Interviewer: The target is a Cro/CI family transcriptional regulator from Enterobacterales: MQETIQQKIISLCGSQSELARRLGKNSQTVSVWFRTQVASTEVINASRALEWQVTPHELRPDLYPNPTDGLPSQQA

The starting nanobody, numbered sequentially along its chain, is: QLQLVESGGGLVQAGGSMRLSCAASRNIVYATVGWHRQAPGKQRELVAKIFFTETTYADSVKGRFTISRDNTKNTVYLQMNSLKVEDTAVYYCAAREVGSTKDYWGQGTQVTVSS

In silico complex, binder last:
Amino acid sequence: MQETIQQKIISLCGSQSELARRLGKNSQTVSVWFRTQVASTEVINASRALEWQVTPHELRPDLYPNPTDGLPSQQA
Amino acid sequence: QLQLVESGGGLVQAGGSMRLSCAASRNIVYATVGWHRQAPGKQRELVAKIFFTETTYADSVKGRFTISRDNTKNTVYLQMNSLKVEDTAVYYCAAREVGSTKDYWGQGTQVTVSS
């Protein structure tokens, strides 16, 4: 995970453990993501847990190459 | 910058209904928009928020309040039904765009529920 995105996540939720708590994951799972990458099945969930302040594109640009990829497509 | 203007507040009898509007100065398709309220002597609390079709409500308003949006008008609504005296507060609209950490706030609109 890019360092700038790691820093943004920590500024938003306070800790890796807080992000893990929002997701119902153990903190070790999130710690692995910070050293590597968010698991492909969890990218949308992680972005939602961050209230979309970190986008799927920011988390996994390899899977979501356009800035709005992974955001809901329906009008609210 | 993004400007938010609330309207639709006023005086209503308990059990009545009221609809609040939050007009945004530009496109809010990619924003989380929420209603907050602050009663005298209380802290401001989230009432409801919406992002696309995803909605969240405070427990105290579930089943009585409905948040909705009309992206063609850059407007978010709060339909308030079965109003109670404890719903009396200043209601504020707030928005946060996708990928941003900045919050935008409206000026607030007073809702007063009389018994």

Designer: Every structure and binding outcome here is a computer prediction, not a measurement.

Interviewer: Before I order V98→A, does it hurt binding?

Designer: No, it's predicted to help. This CDR3 residue rests against the target's L71 as either valine or alanine, while the binder's S100 loses a backbone hydrogen bond to target Q53. The smaller side chain may fit more easily, though the contacts don't explain the gain. This mutant becomes the working design.

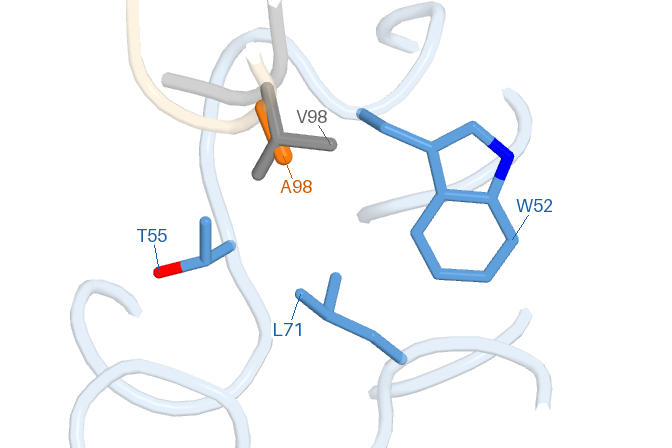
V98→A, with the old side chain gray, the new one orange and target W52, T55 and L71 blue. Each close-up shows one of several predicted models, with close polar atoms joined by dashes; only those that persist from model to model count as bonds in the text.

Interviewer: Does T53→D leave binding intact?

Designer: Yes, predicted binding is essentially untouched. The CDR2 threonine only grazes target Q74, and aspartate finds no lasting partner, so little is at stake. Threonine stays.

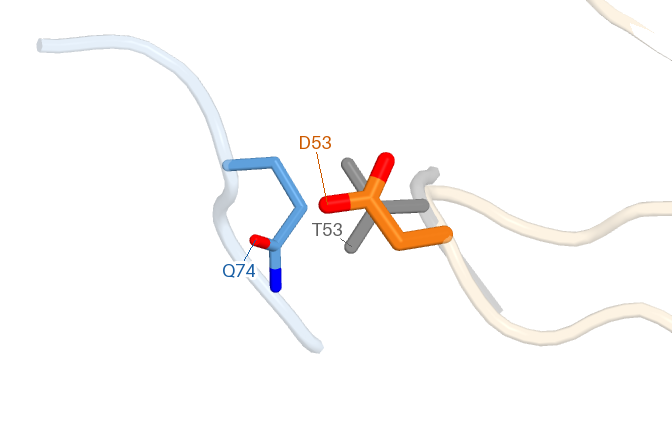
T53→D beside target Q74.

Interviewer: Suppose T53→E were present. Would this be a poorer binder?

Designer: No, it's expected to be about as good. The longer glutamate trades a glancing touch on target Q74 for one on Q75, and isn't kept.

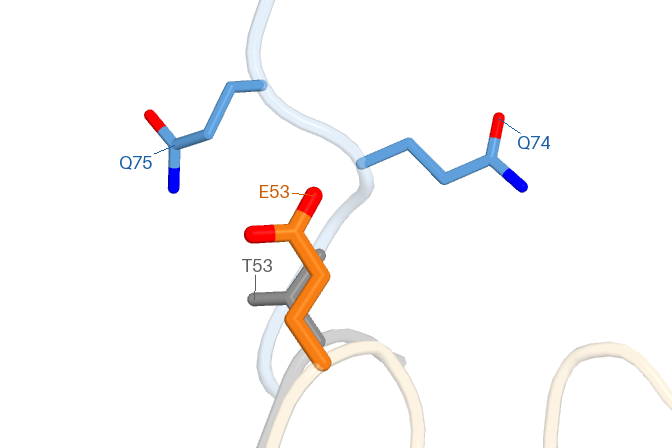
T53→E with target Q74 and Q75.

Interviewer: Is K102→Y a downgrade from the working design?

Designer: No, a predicted upgrade, and it's carried forward. An aromatic ring replaces a positive charge in CDR3, but neither residue touches the target steadily, so the contacts offer no explanation.

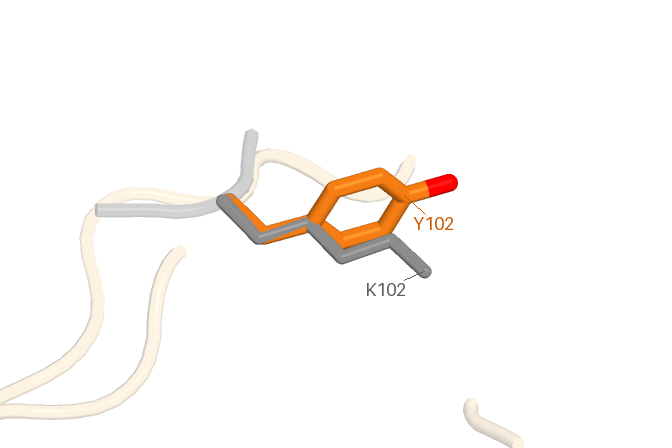
K102→Y, with no target residue near enough to draw.

Interviewer: If A31→F were the only difference from the working design, would binding stay the same?

Designer: No, computed binding increases, so phenylalanine joins A98 and Y102. This CDR1 position has no lasting target contact before or after. The larger side chain might support the binder's own loops, but that's a guess.

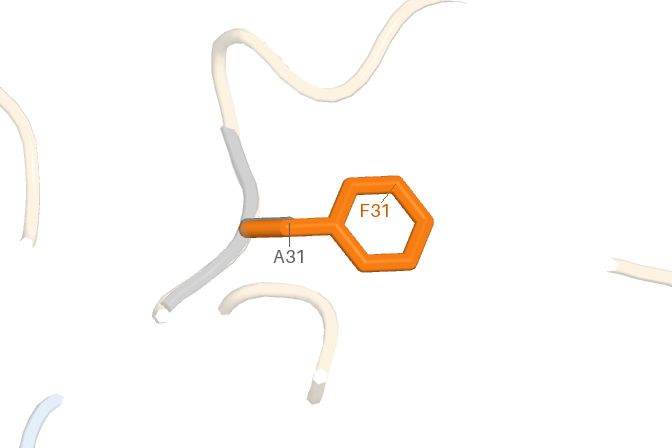
A31→F, with no target residue in drawing range.

Interviewer: Should R96→K be avoided?

Designer: Yes, predicted binding drops sharply. The CDR3 arginine forms a salt bridge with target E51, hydrogen-bonds to its backbone and leans on Q53. Lysine retains only the Q53 contact. Positive charge alone seems insufficient, perhaps because arginine's broad tip can reach side chain and backbone together.

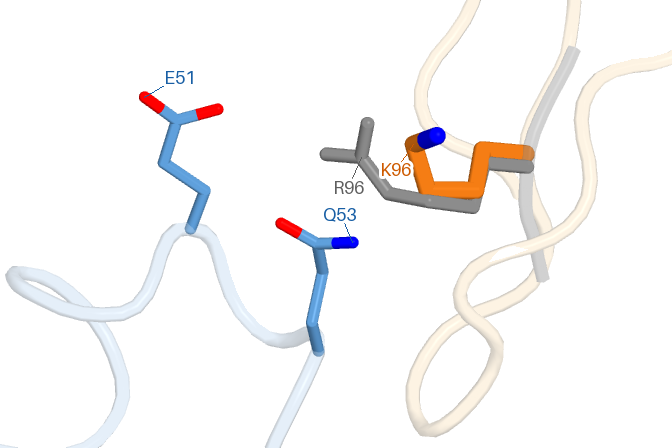
R96→K with target E51 and Q53.

Interviewer: Before G99→N goes on the order sheet, does it hurt binding?

Designer: Yes, modelled binding suffers badly. This CDR3 glycine uses its backbone to hydrogen-bond with target K8 and the backbone of W52. With asparagine, the binder can't be placed reliably. Such a close backbone approach may leave no room for a side chain.

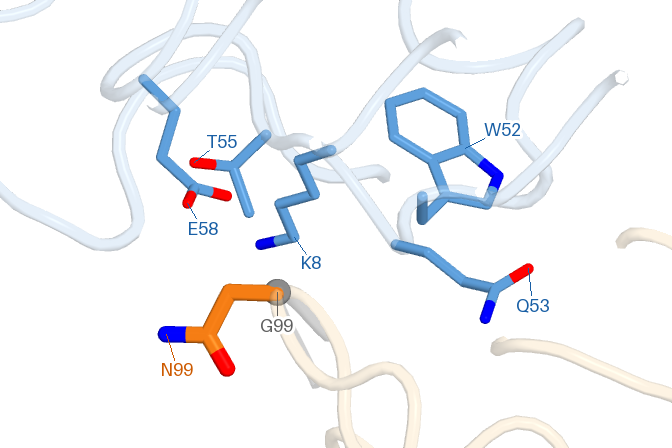
G99→N among target K8, W52, Q53, T55 and E58.

Interviewer: Does T53→D leave binding intact in the current working design?

Designer: Yes, the prediction again hardly moves. Here neither threonine nor aspartate keeps hold of the target, and threonine remains.

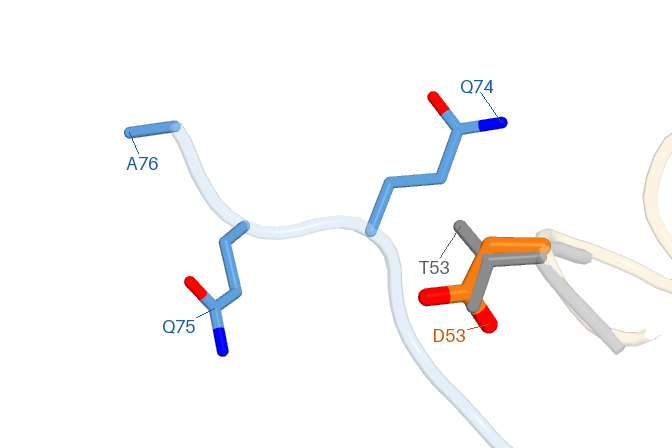
T53→D near target Q74, Q75 and A76.

Interviewer: Would S100→L make it a poorer binder?

Designer: No, it's modelled as about equal. Serine and leucine both just brush target Q53 from CDR3, so the added hydrophobic bulk apparently finds nothing to settle against. The change isn't adopted.

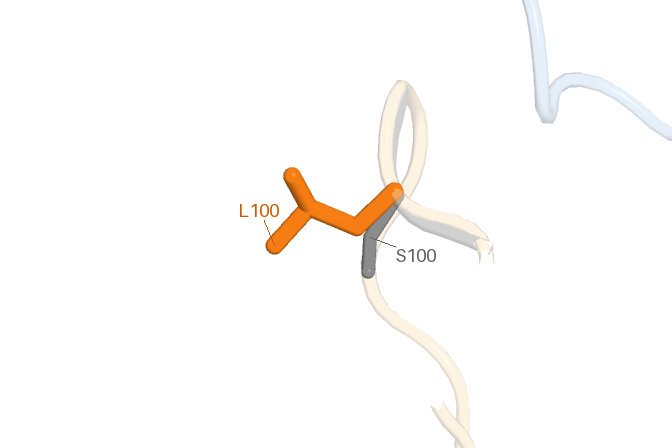
A close-up of S100→L on the binder.

Interviewer: Should we consider T53→G a downgrade?

Designer: No, a lateral move in the predictions. Neither residue engages the target consistently, which suggests this side chain is dispensable. The working design stands.

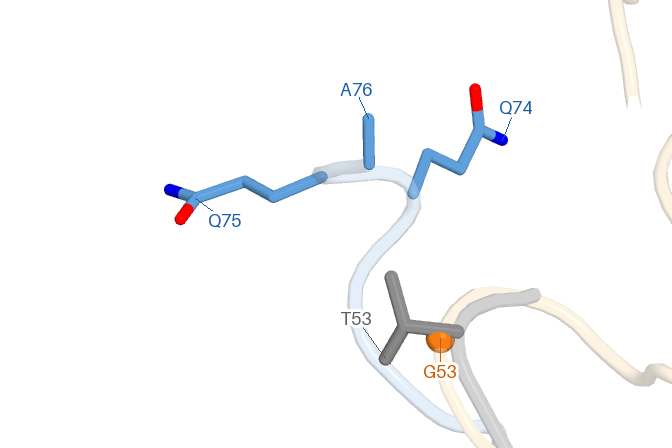
T53→G near target Q74, Q75 and A76.

Interviewer: With F52→R as the only change, would binding remain the same?

Designer: No, it's predicted to fall steeply. The CDR2 phenylalanine lies against target P72. Arginine hydrogen-bonds to that proline's backbone and spreads over P72, S73 and Q74, while binder T53 picks up target Q75. However, binder R96 loses its salt bridge to target E51. That loss, or giving up the aromatic ring against proline, may outweigh the new contacts.

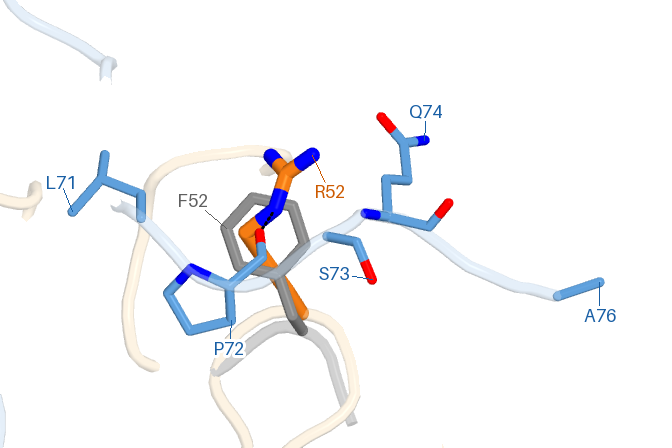
F52→R with target L71, P72, S73, Q74 and A76.

Interviewer: Is K49→Y one to avoid?

Designer: Yes, computed binding drops. The CDR2 lysine forms a salt bridge with target E51, whereas tyrosine merely rests against it. Binder T101 also loses touch with target L12. The glutamate seems to prefer a charged partner.

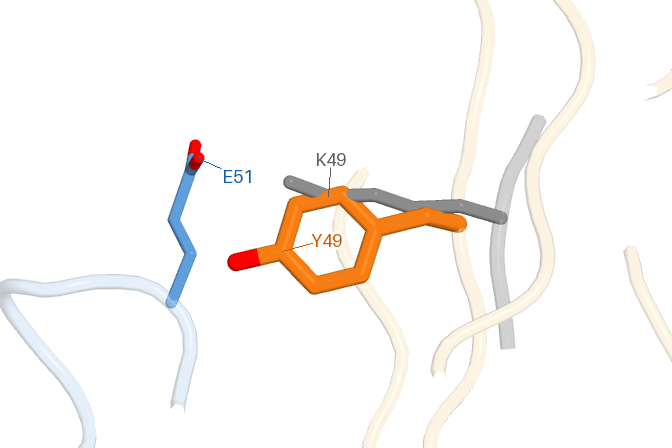
K49→Y beside target E51.

Interviewer: Before I order Y30→H, will it hurt binding?

Designer: Yes, binding is expected to suffer. Histidine sits against target T68 and L71 just as the CDR1 tyrosine does, so the contacts don't show why. Its smaller ring may cover that patch less well.

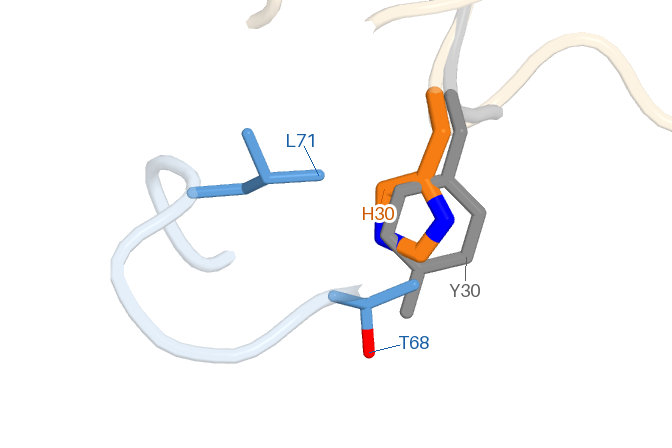
Y30→H with target T68 and L71.

Interviewer: Does Y30→K leave binding intact?

Designer: No, it severely impairs predicted binding, and no dependable bound arrangement emerges. A flexible, charged chain is probably a poor substitute for a flat ring against target T68 and L71.

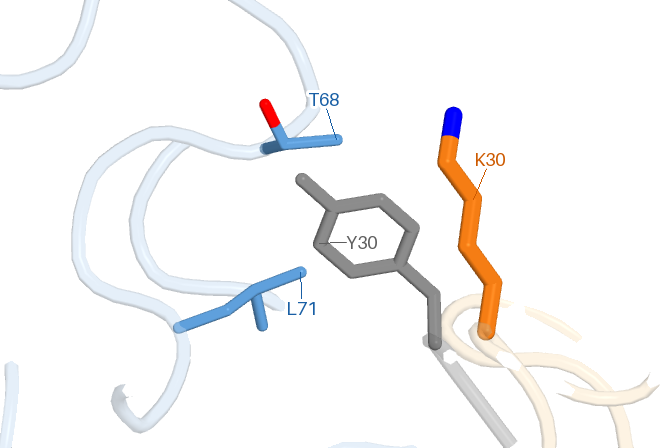
Y30→K with target T68 and L71.

Interviewer: Suppose the binder carried R96→W. Would it be poorer?

Designer: Yes, poorer in the predictions. Tryptophan keeps the hydrogen bond to target E51's backbone and lies against E51 and Q53, but can't form the salt bridge. Binder E54, S100 and T101 gain contacts with target P72, Q53 and K8 respectively, without making up the difference. The surviving backbone bond may be why it fares less badly than lysine.

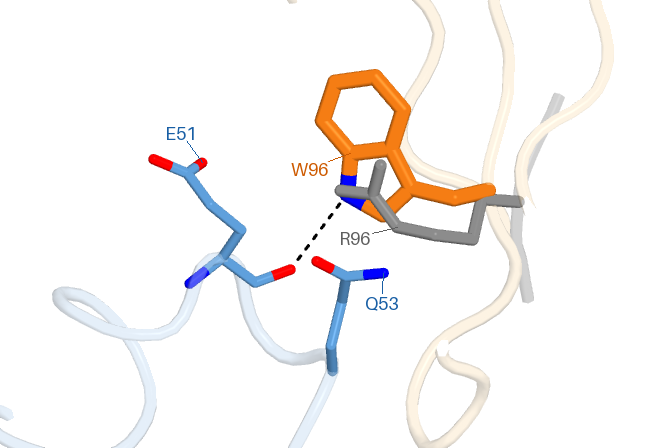
R96→W with target E51 and Q53.

Interviewer: Would the G99→T mutant count as a downgrade?

Designer: Yes, a large predicted downgrade. Glycine's backbone bonds to target K8 and W52 give way to a complex too uncertain to interpret. As with asparagine, the side chain may crowd the target or disfavor the loop shape that glycine allows.

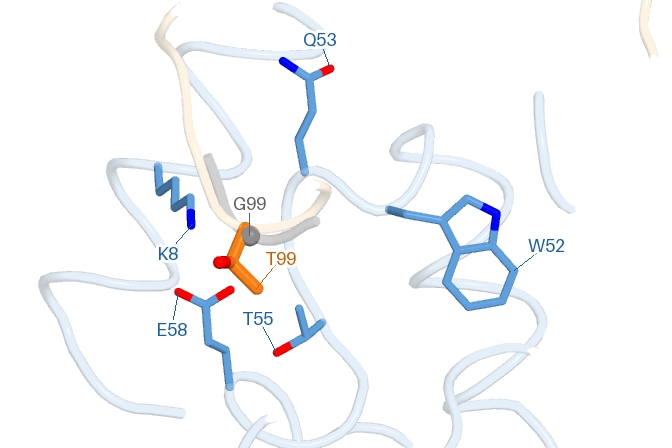
G99→T laid onto the earlier design's pose, with target K8, W52, Q53, T55 and E58.

Interviewer: If only E54→R differed, would binding hold steady?

Designer: No, modelled binding decreases greatly. The CDR2 glutamate forms a salt bridge with target R48 and a hydrogen bond with W52. The arginine mutant has no trustworthy placement, plausibly because it sets one positive charge against another.

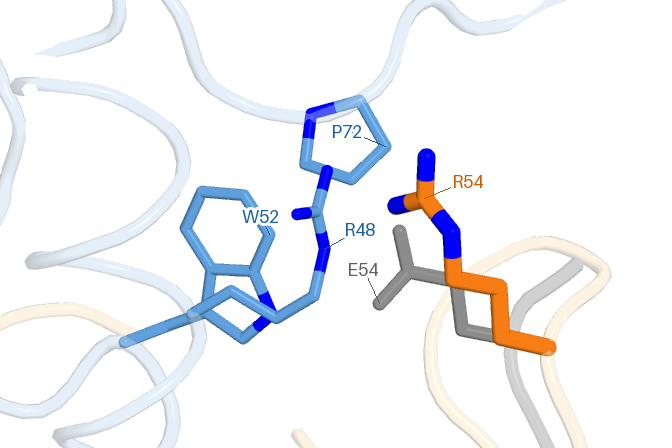
E54→R with target R48, W52 and P72.

Interviewer: Should Y30→F be avoided?

Designer: Yes, predicted binding plunges. Only the hydroxyl is removed from the ring that meets target T68 and L71, yet the binder's position becomes uncertain. That hydroxyl has no identified hydrogen bond to the target, so the contacts leave this unexplained. Histidine's milder loss hints that a ring with a polar group matters.

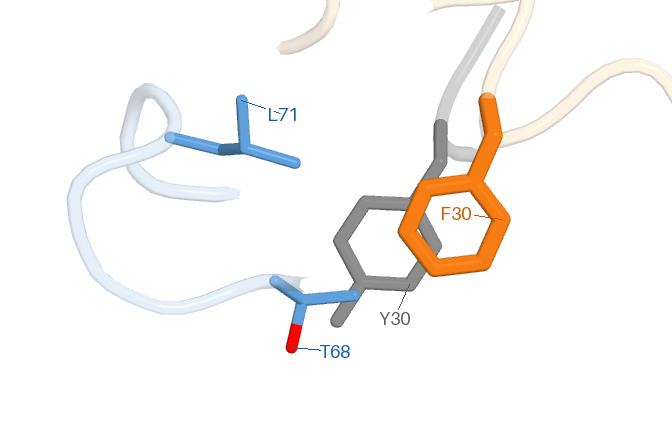
Y30→F with target T68 and L71.

Interviewer: Before I add E54→I to the order, does it hurt binding?

Designer: Yes, computed binding suffers. Isoleucine touches target P72 but gives up the bonds to R48 and W52, and binder R96 loses its salt bridge with target E51. Removing the negative charge appears costly, though less so than reversing it.

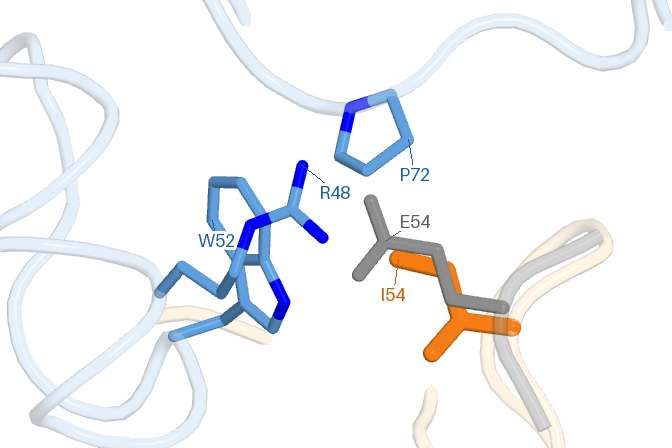
E54→I with target R48, W52 and P72.

Interviewer: Which design comes out best overall?

Designer: V98→A + K102→Y + A31→F, which is predicted to bind far better than the start, with moderate confidence in its interface. Its sequence is: QLQLVESGGGLVQAGGSMRLSCAASRNIVYFTVGWHRQAPGKQRELVAKIFFTETTYADSVKGRFTISRDNTKNTVYLQMNSLKVEDTAVYYCAAREAGSTYDYWGQGTQVTVSS

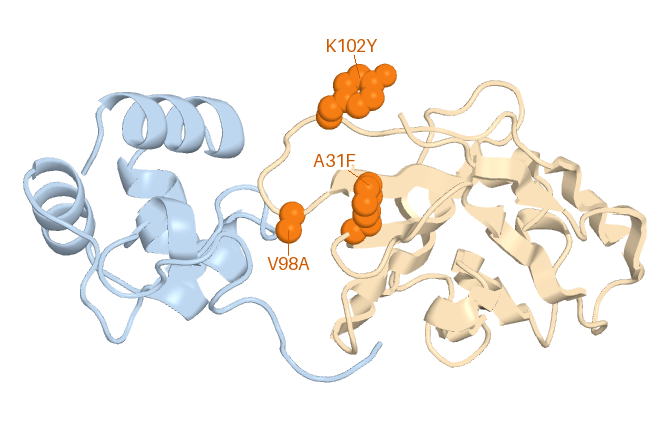
The final complex, with the target pale blue, the binder pale orange and the changed side chains F31, A98 and Y102 as orange spheres.

Interviewer: So what does this target want from a binder?

Designer: The predictions favor matched charges, with binder K49 and R96 facing target E51, and binder E54 facing target R48 and W52. They favor glycine at binder position 99, its backbone bonding to target K8 and W52. They also favor rings along the target's loop: binder Y30 against T68 and L71, and binder F52 against P72. Binder F51 lies on target W52, L71 and P72, though no mutant tests it.

On the binder, small alanine is preferred to valine at 98, and aromatics at 31 and 102 help without steady target contact. Positions 53 and 100 tolerate the changes tried. The predictions argue against removing or reversing the paired charges, substituting lysine for R96, adding a side chain at 99, putting arginine at 52, or replacing Y30, even with phenylalanine.